Shaping a minibinder against a cyanobacterial DUF1823 protein

Our target is a DUF1823 domain-containing protein from Cyanophyceae, and the sequence here may be just one domain of it: MAEITENSLPPLNKATLWGIIRQEISDEVVNALIAYYLGYRCNGDRQGWDLSSVEPSWAQEYPEPPNFIENRPPTVKLTRSIPAENKQLLKEQLGFTGYRIGEFTPRHTRRATAVNWLLSYMVIHGIPLT

We start from this 71-residue minibinder: NEEEEEEELNVTIDLPPDYQPPDEAYEQIKKFVDYVKNLKGYSLKEKRRILKRLVKRELKKVKKELKKEAQ

Predicted structure:
Amino acid sequence: MAEITENSLPPLNKATLWGIIRQEISDEVVNALIAYYLGYRCNGDRQGWDLSSVEPSWAQEYPEPPNFIENRPPTVKLTRSIPAENKQLLKEQLGFTGYRIGEFTPRHTRRATAVNWLLSYMVIHGIPLT
Amino acid sequence: NEEEEEEELNVTIDLPPDYQPPDEAYEQIKKFVDYVKNLKGYSLKEKRRILKRLVKRELKKVKKELKKEAQ
């Protein structure tokens, strides 16, 4: 797992979000971004994860950050956590128009979900899309 | 070649980000692409229309199944 610190992660902006969609940013970095904003933190040099800022339902089910790109169950949990008013932000804010046939794969759909969740996080916390 | 033909079919799949298809849906769409590619007596335009219809039907099925899963 990539180190989950603010200094080791790309900023939440259009370039990063499109980099995720276009697969220019690795799965490891995408997973680290989501885990960071869910509240997962490294436990220094100790084993395990600092879950003190993670919502209890996430911490109980995933005591370690899951792989949101390779595994469907954590991605489904992620989509269910998006408020109804934020479920279309990918289209509304980035102009995402859908998948070409060759791009209809678990990797592409889960990266799109990850980006929509990050956009929802930004709206909820008042982070402007730059 | 097969990669160029898939690009020429150029069908866009409009699936909202809050729908995570089961693995079967991806495989079913690949089967529809293969089926349409092997059709005899159809122009590229006709093949695109057929594929769009098959994809739309599959996405409707996926959306219905996902609603049941959420209940």

The site on the target combines helical residues, including R72, T75, V76, T79, K87, L90 and T109 to N116, with a loop running from F96 to T105. The binder lays a long loop of its own across this surface and brings its second and third helices alongside. All the structures we discuss, and all the changes in binding, come from computation rather than measurement. Each variant is built on the best design so far, the template, and compared with it. Substitutions are always in the binder.

1. We begin with Y to P at position 26, in the second helix, which is predicted to destabilize the complex severely. The tyrosine rests against target F104, T105, P106 and T109 and hydrogen-bonds to T109. With proline, the binder cannot be placed reliably. Losing the aromatic ring is a likely cause, and proline may also strain the helix.

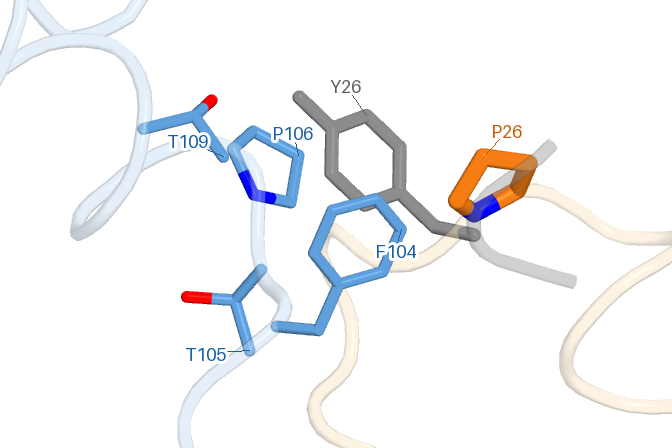
Y to P at position 26, overlaid on the earlier design's pose near target F104, T105, P106 and T109, with the old side chain gray, the new one orange and target residues blue. In every panel, a dashed line is a polar contact in that particular model; the description keeps to bonds found in a majority of the models.

2. This variant combines N to V at position 10, Q to M at position 20 and L to Q at position 51. Together they are predicted to destabilize the complex. In the loop, valine reaches target G98, while methionine adds contact with target V76 but gives up glutamine's hydrogen bonds to T109 and T113. In the third helix, position 51 lets go of target I101. The pose shifts, and binder V11 and I13 also leave I101. We cannot single out one substitution.

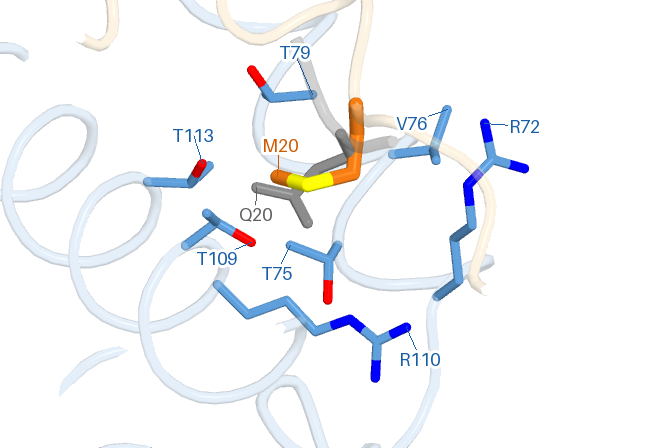
Q to M at position 20, with target R72, T75, V76, T79, T109, R110 and T113.

3. With E to T at position 7, in the first helix, predicted stability is essentially unchanged. Neither side chain touches the target consistently. The salt bridge from binder D14 to target K91 disappears, apparently at little cost, and we keep the starting design.

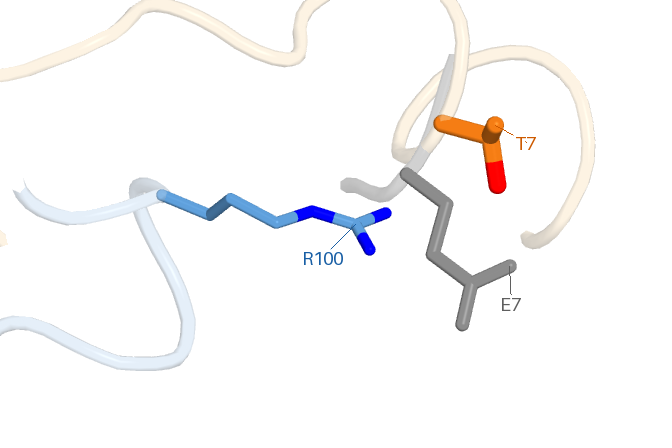
E to T at position 7, with target R100.

4. Next, Q to R at position 20 is predicted to destabilize the complex. Arginine still hydrogen-bonds to target T109 and T113 and reaches V76 and T79, but it loses the bond to the T109 backbone and brings a positive charge close to target R110. Repulsion plausibly outweighs the added contact.

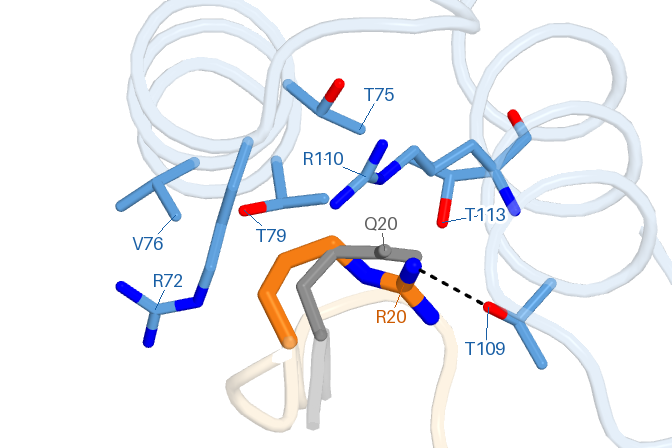
Q to R at position 20, with target R72, T75, V76, T79, T109, R110 and T113.

5. A large destabilization is predicted for Y to L at position 26. Again no dependable binding pose emerges. Leucine is hydrophobic and comfortable in a helix, so helix strain cannot be the whole story at this position. The target patch from F104 to T109 seems to need a broad, flat ring.

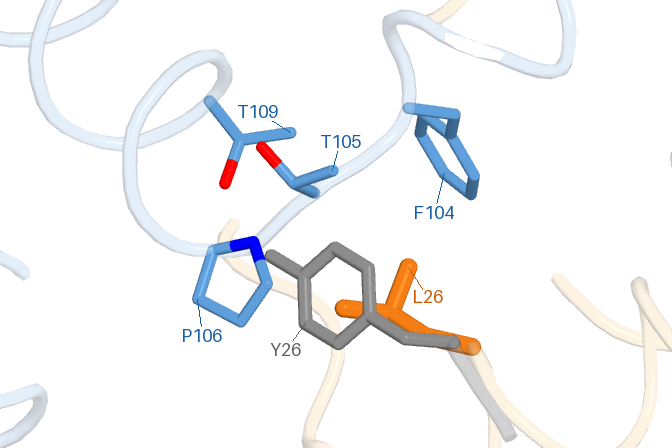
Y to L at position 26, with target F104, T105, P106 and T109.

6. Now take E to R at position 7, Q to R at position 20 and E to R at position 69, a set predicted to destabilize the complex. Binder R7 only grazes target R100, and binder R20 again sits near target R110. Position 69, in the third helix, loses its salt bridge to target R72. Positive charge seems a poor match for this arginine-rich site, although only position 20 has been tested alone with arginine.

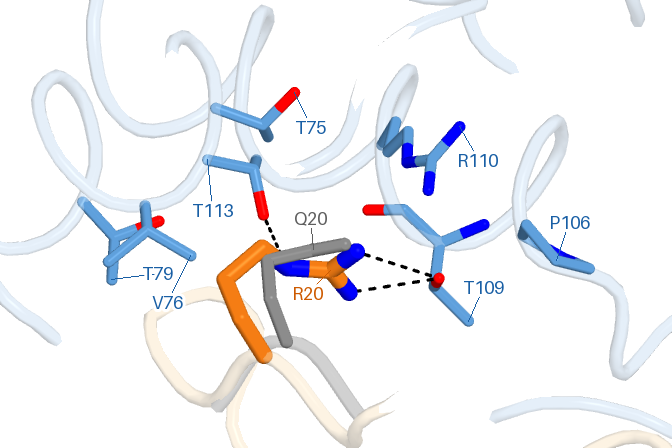
Q to R at position 20, with target T75, V76, T79, P106, T109, R110 and T113.

7. Here we have T to I at position 12, D to Y at position 18 and Y to F at position 26. The combination is predicted to stabilize the complex. In the loop, isoleucine extends its contact from target G98 to R100, and tyrosine touches target T79 as well as K87. Phenylalanine covers the same patch as the old tyrosine, without the hydrogen bond to target T109. Binder N10 also gains hydrogen bonds to the backbone of target I101 and G102. The credit belongs to the group, and this becomes the template.

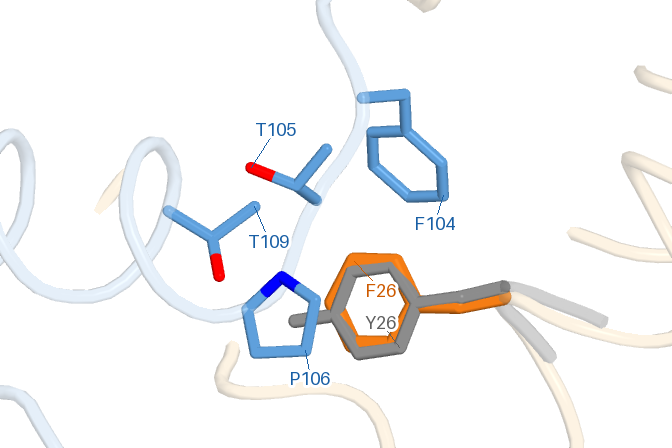
Y to F at position 26, with target F104, T105, P106 and T109.

8. The model expects D to V at position 23, in the second helix, to destabilize the complex. Aspartate forms a salt bridge with target R110, whereas valine makes no lasting contact. Losing that charge pair is the simplest explanation, though binder N10 and V11 also lose hydrogen bonds to the target backbone.

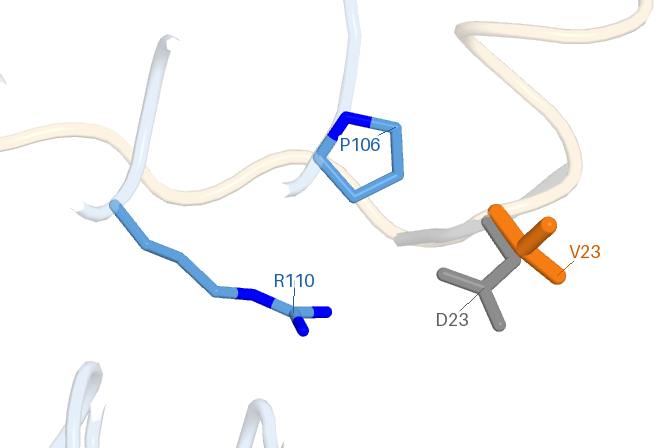
D to V at position 23, with target P106 and R110.

9. Trimming the loop with I to V at position 13 is predicted to stabilize the complex. Valine preserves the backbone hydrogen bond to target Y99 and the contacts with I101 and F104, and now also nestles against Y99. Binder Y18 trades its packing against target T79 for a backbone hydrogen bond. Perhaps the smaller side chain lets the loop settle more closely. We carry V13 forward.

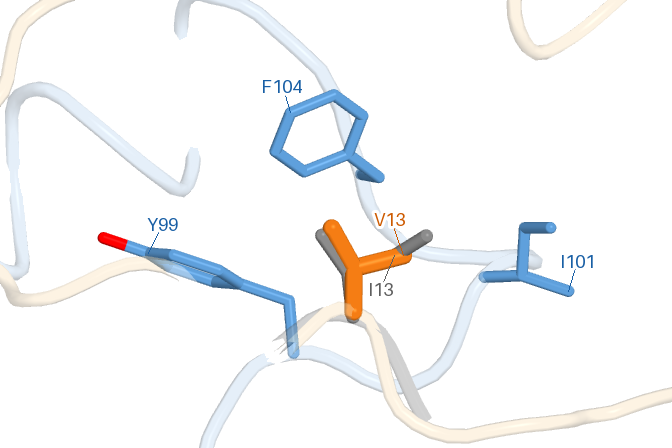
I to V at position 13, with target Y99, I101 and F104.

10. Consider I to Y at position 12, Y to D at position 18 and F to Y at position 26, which are predicted to destabilize the complex strongly. Position 12 moves from target G98 toward Y99. Position 18 loses its backbone bond to target T79, and binder P17 slips away from target F96 and A112. The hydrogen bond from position 26 to target T109 returns, but does not rescue the combination.

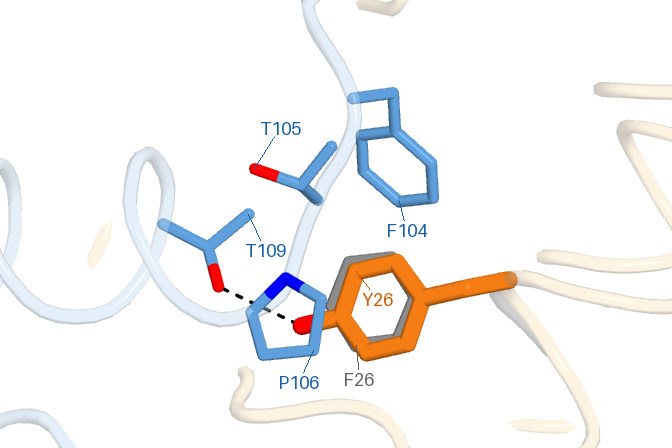
F to Y at position 26, with target F104, T105, P106 and T109.

11. Destabilization is the prediction for V to I at position 13, Y to I at position 18 and Q to E at position 20. Glutamate gains a salt bridge with target R110. However, position 13 loses its side-chain contact with target Y99, position 18 loses its bond to target T79, and binder N10 disengages. Because the set undoes the earlier gain at position 13, it says little about glutamate itself.

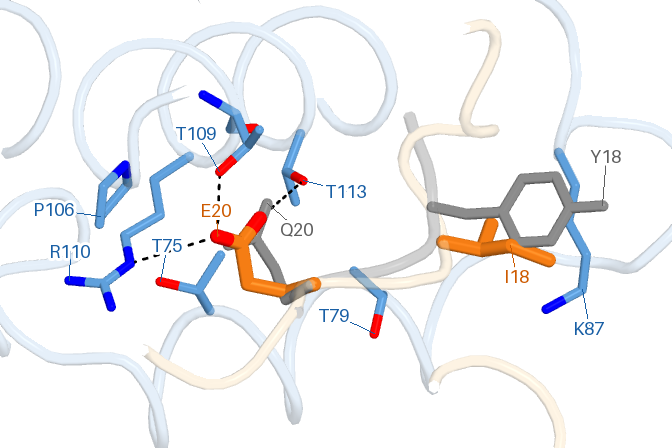
Q to E at position 20 and Y to I at position 18, with target T75, T79, K87, P106, T109, R110 and T113.

12. On its own, Q to V at position 20 is predicted to stabilize the complex. Valine gives up the hydrogen bonds to target T109 and T113, keeps the backbone bond to R72, and tucks in among R72, T75, V76, T79 and T113. Threonines offer methyl groups as well as hydroxyls, so a compact nonpolar side chain may suit this pocket better than a long polar one. This is our new template.

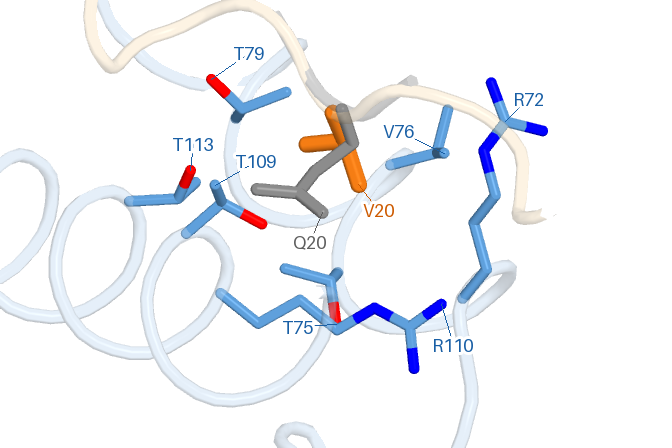
Q to V at position 20, with target R72, T75, V76, T79, T109, R110 and T113.

13. Predicted stability falls sharply with Y to G at position 18. The backbone bond to target T79 survives, but the ring that lay against target K87 and Q88 is gone, and binder N10 loses its bonds to the target backbone. Lost surface contact and a floppier loop probably both contribute.

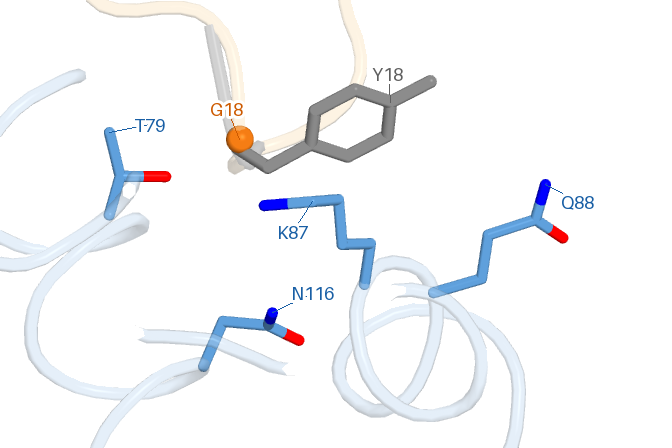
Y to G at position 18, with target T79, K87, Q88 and N116.

14. We now isolate I to Y at position 12, and it is predicted to destabilize the complex. Tyrosine keeps isoleucine's contacts with target G98 and R100 and adds Y99, so the contacts do not explain the loss. It does suggest that this substitution contributed to the outcome of variant 10.

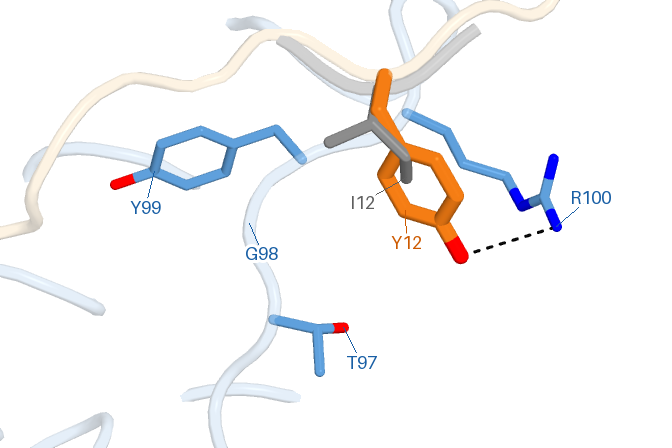
I to Y at position 12, with target T97, G98, Y99 and R100.

15. Changing V to A at position 33, in the second helix, leaves predicted stability about where it was. Valine leans on target I101, and alanine only brushes it. Other binder residues also surround I101, which may make this contact dispensable. The template keeps valine.

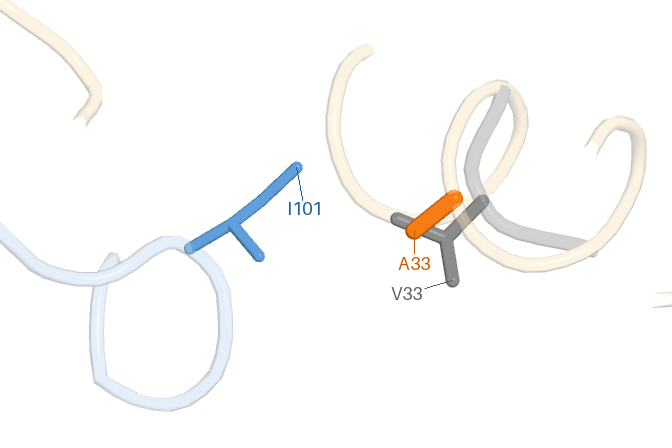
V to A at position 33, with target I101.

16. One turn earlier in that helix, I to T at position 29 is predicted to destabilize the complex. Isoleucine bridges target I101 and F104, while threonine reaches only F104, and binder V11 also loses side-chain contact with I101. A smaller, more polar residue probably leaves this hydrophobic cluster incomplete.

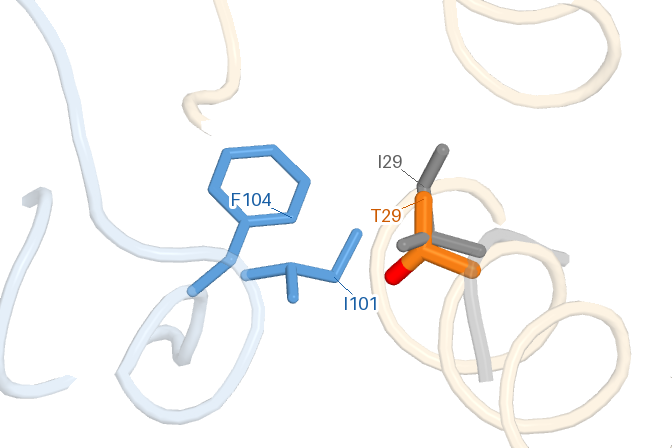
I to T at position 29, with target I101 and F104.

17. The loop substitutions I to D at position 12, P to F at position 17 and V to D at position 20 are predicted to destabilize the complex greatly. Position 12 now scarcely meets the target. Phenylalanine stays against target L90, F96 and N116 but loses proline's backbone bond to T113. Of valine's side-chain partners, aspartate retains only target T75. Charge in place of nonpolar contact is a plausible cost, but we cannot divide the blame.

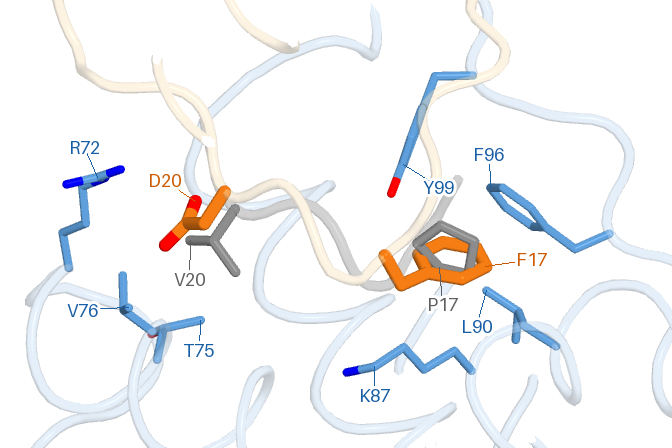
P to F at position 17 and V to D at position 20, with target R72, T75, V76, K87, L90, F96 and Y99.

18. In the third helix, V to F at position 55 brings a large predicted destabilization. Phenylalanine reaches target I101, which valine hardly touches. Yet binder P17 leaves target F96, T113 and N116 for Q88 and K91. The added bulk seems to displace the loop from its seat.

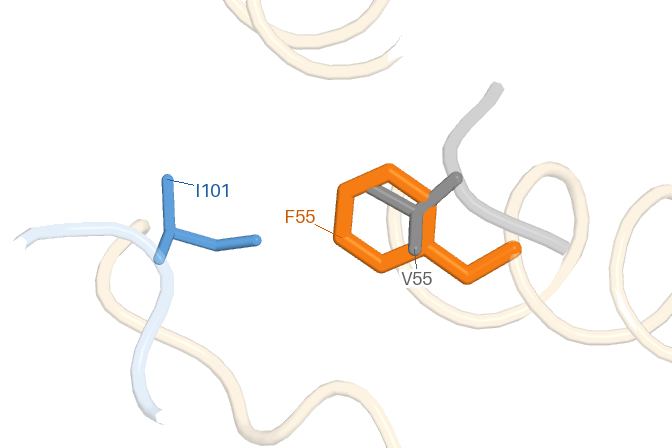
V to F at position 55, with target I101.

19. With P to I at position 17, the complex is predicted to be far less stable. Isoleucine retains the contacts with target L90, F96 and N116 and the backbone bond to T113, so local contacts do not account for this. Binder N10, L15 and Y18 each lose an interaction, hinting that proline's rigidity organizes the whole loop.

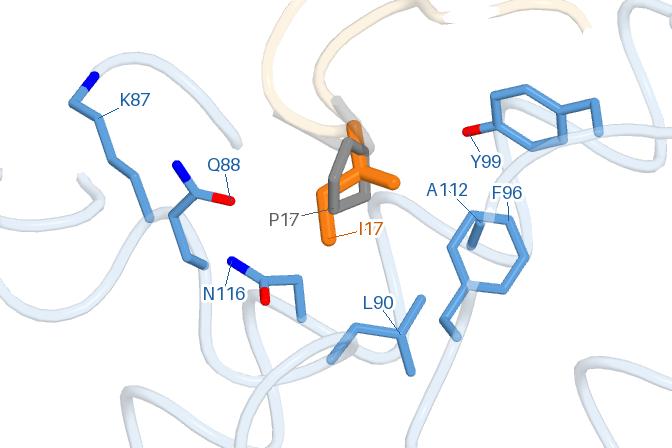
P to I at position 17, with target K87, Q88, L90, F96, Y99, A112 and N116.

The best design overall is variant 12, which carries I12, V13, Y18, V20 and F26. Its modelled interface is confident, and it is predicted to form a far more stable complex than the starting design. Its sequence is: NEEEEEEELNVIVDLPPYYVPPDEAFEQIKKFVDYVKNLKGYSLKEKRRILKRLVKRELKKVKKELKKEAQ

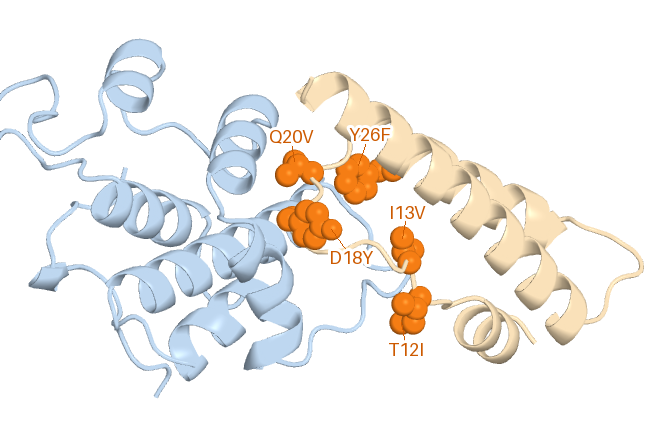
The whole final complex, with the target pale blue, the binder pale orange and the side chains that differ from the start as orange spheres.

So what does this target want? The predictions favor a binder loop that hydrogen-bonds along the target backbone from Y99 to G102, using positions 10, 11 and 13, with isoleucine at 12 and a small valine at 13. Further along, they favor proline at 17 against target L90 and F96, tyrosine at 18 over target K87 and Q88, and valine at 20 among target T75, V76, T79 and T113.

From the helices, they favor an aromatic ring at 26 on the target patch from F104 to T109, with no apparent need for a hydroxyl, and a full-sized hydrophobic residue at 29 against target I101 and F104. Aspartate at 23 is worth keeping opposite target R110. Glutamate at 69 pairs with target R72 and R80, though it is never tested alone. Positions 7 and 33 tolerate the smaller residues tried.

The predictions argue against positive charge near target R110, against replacing the proline at 17 or removing the rings at 18 and 26, and against aromatic bulk at 12 or 55. Here a snug fit appears to matter more than simply adding contacts.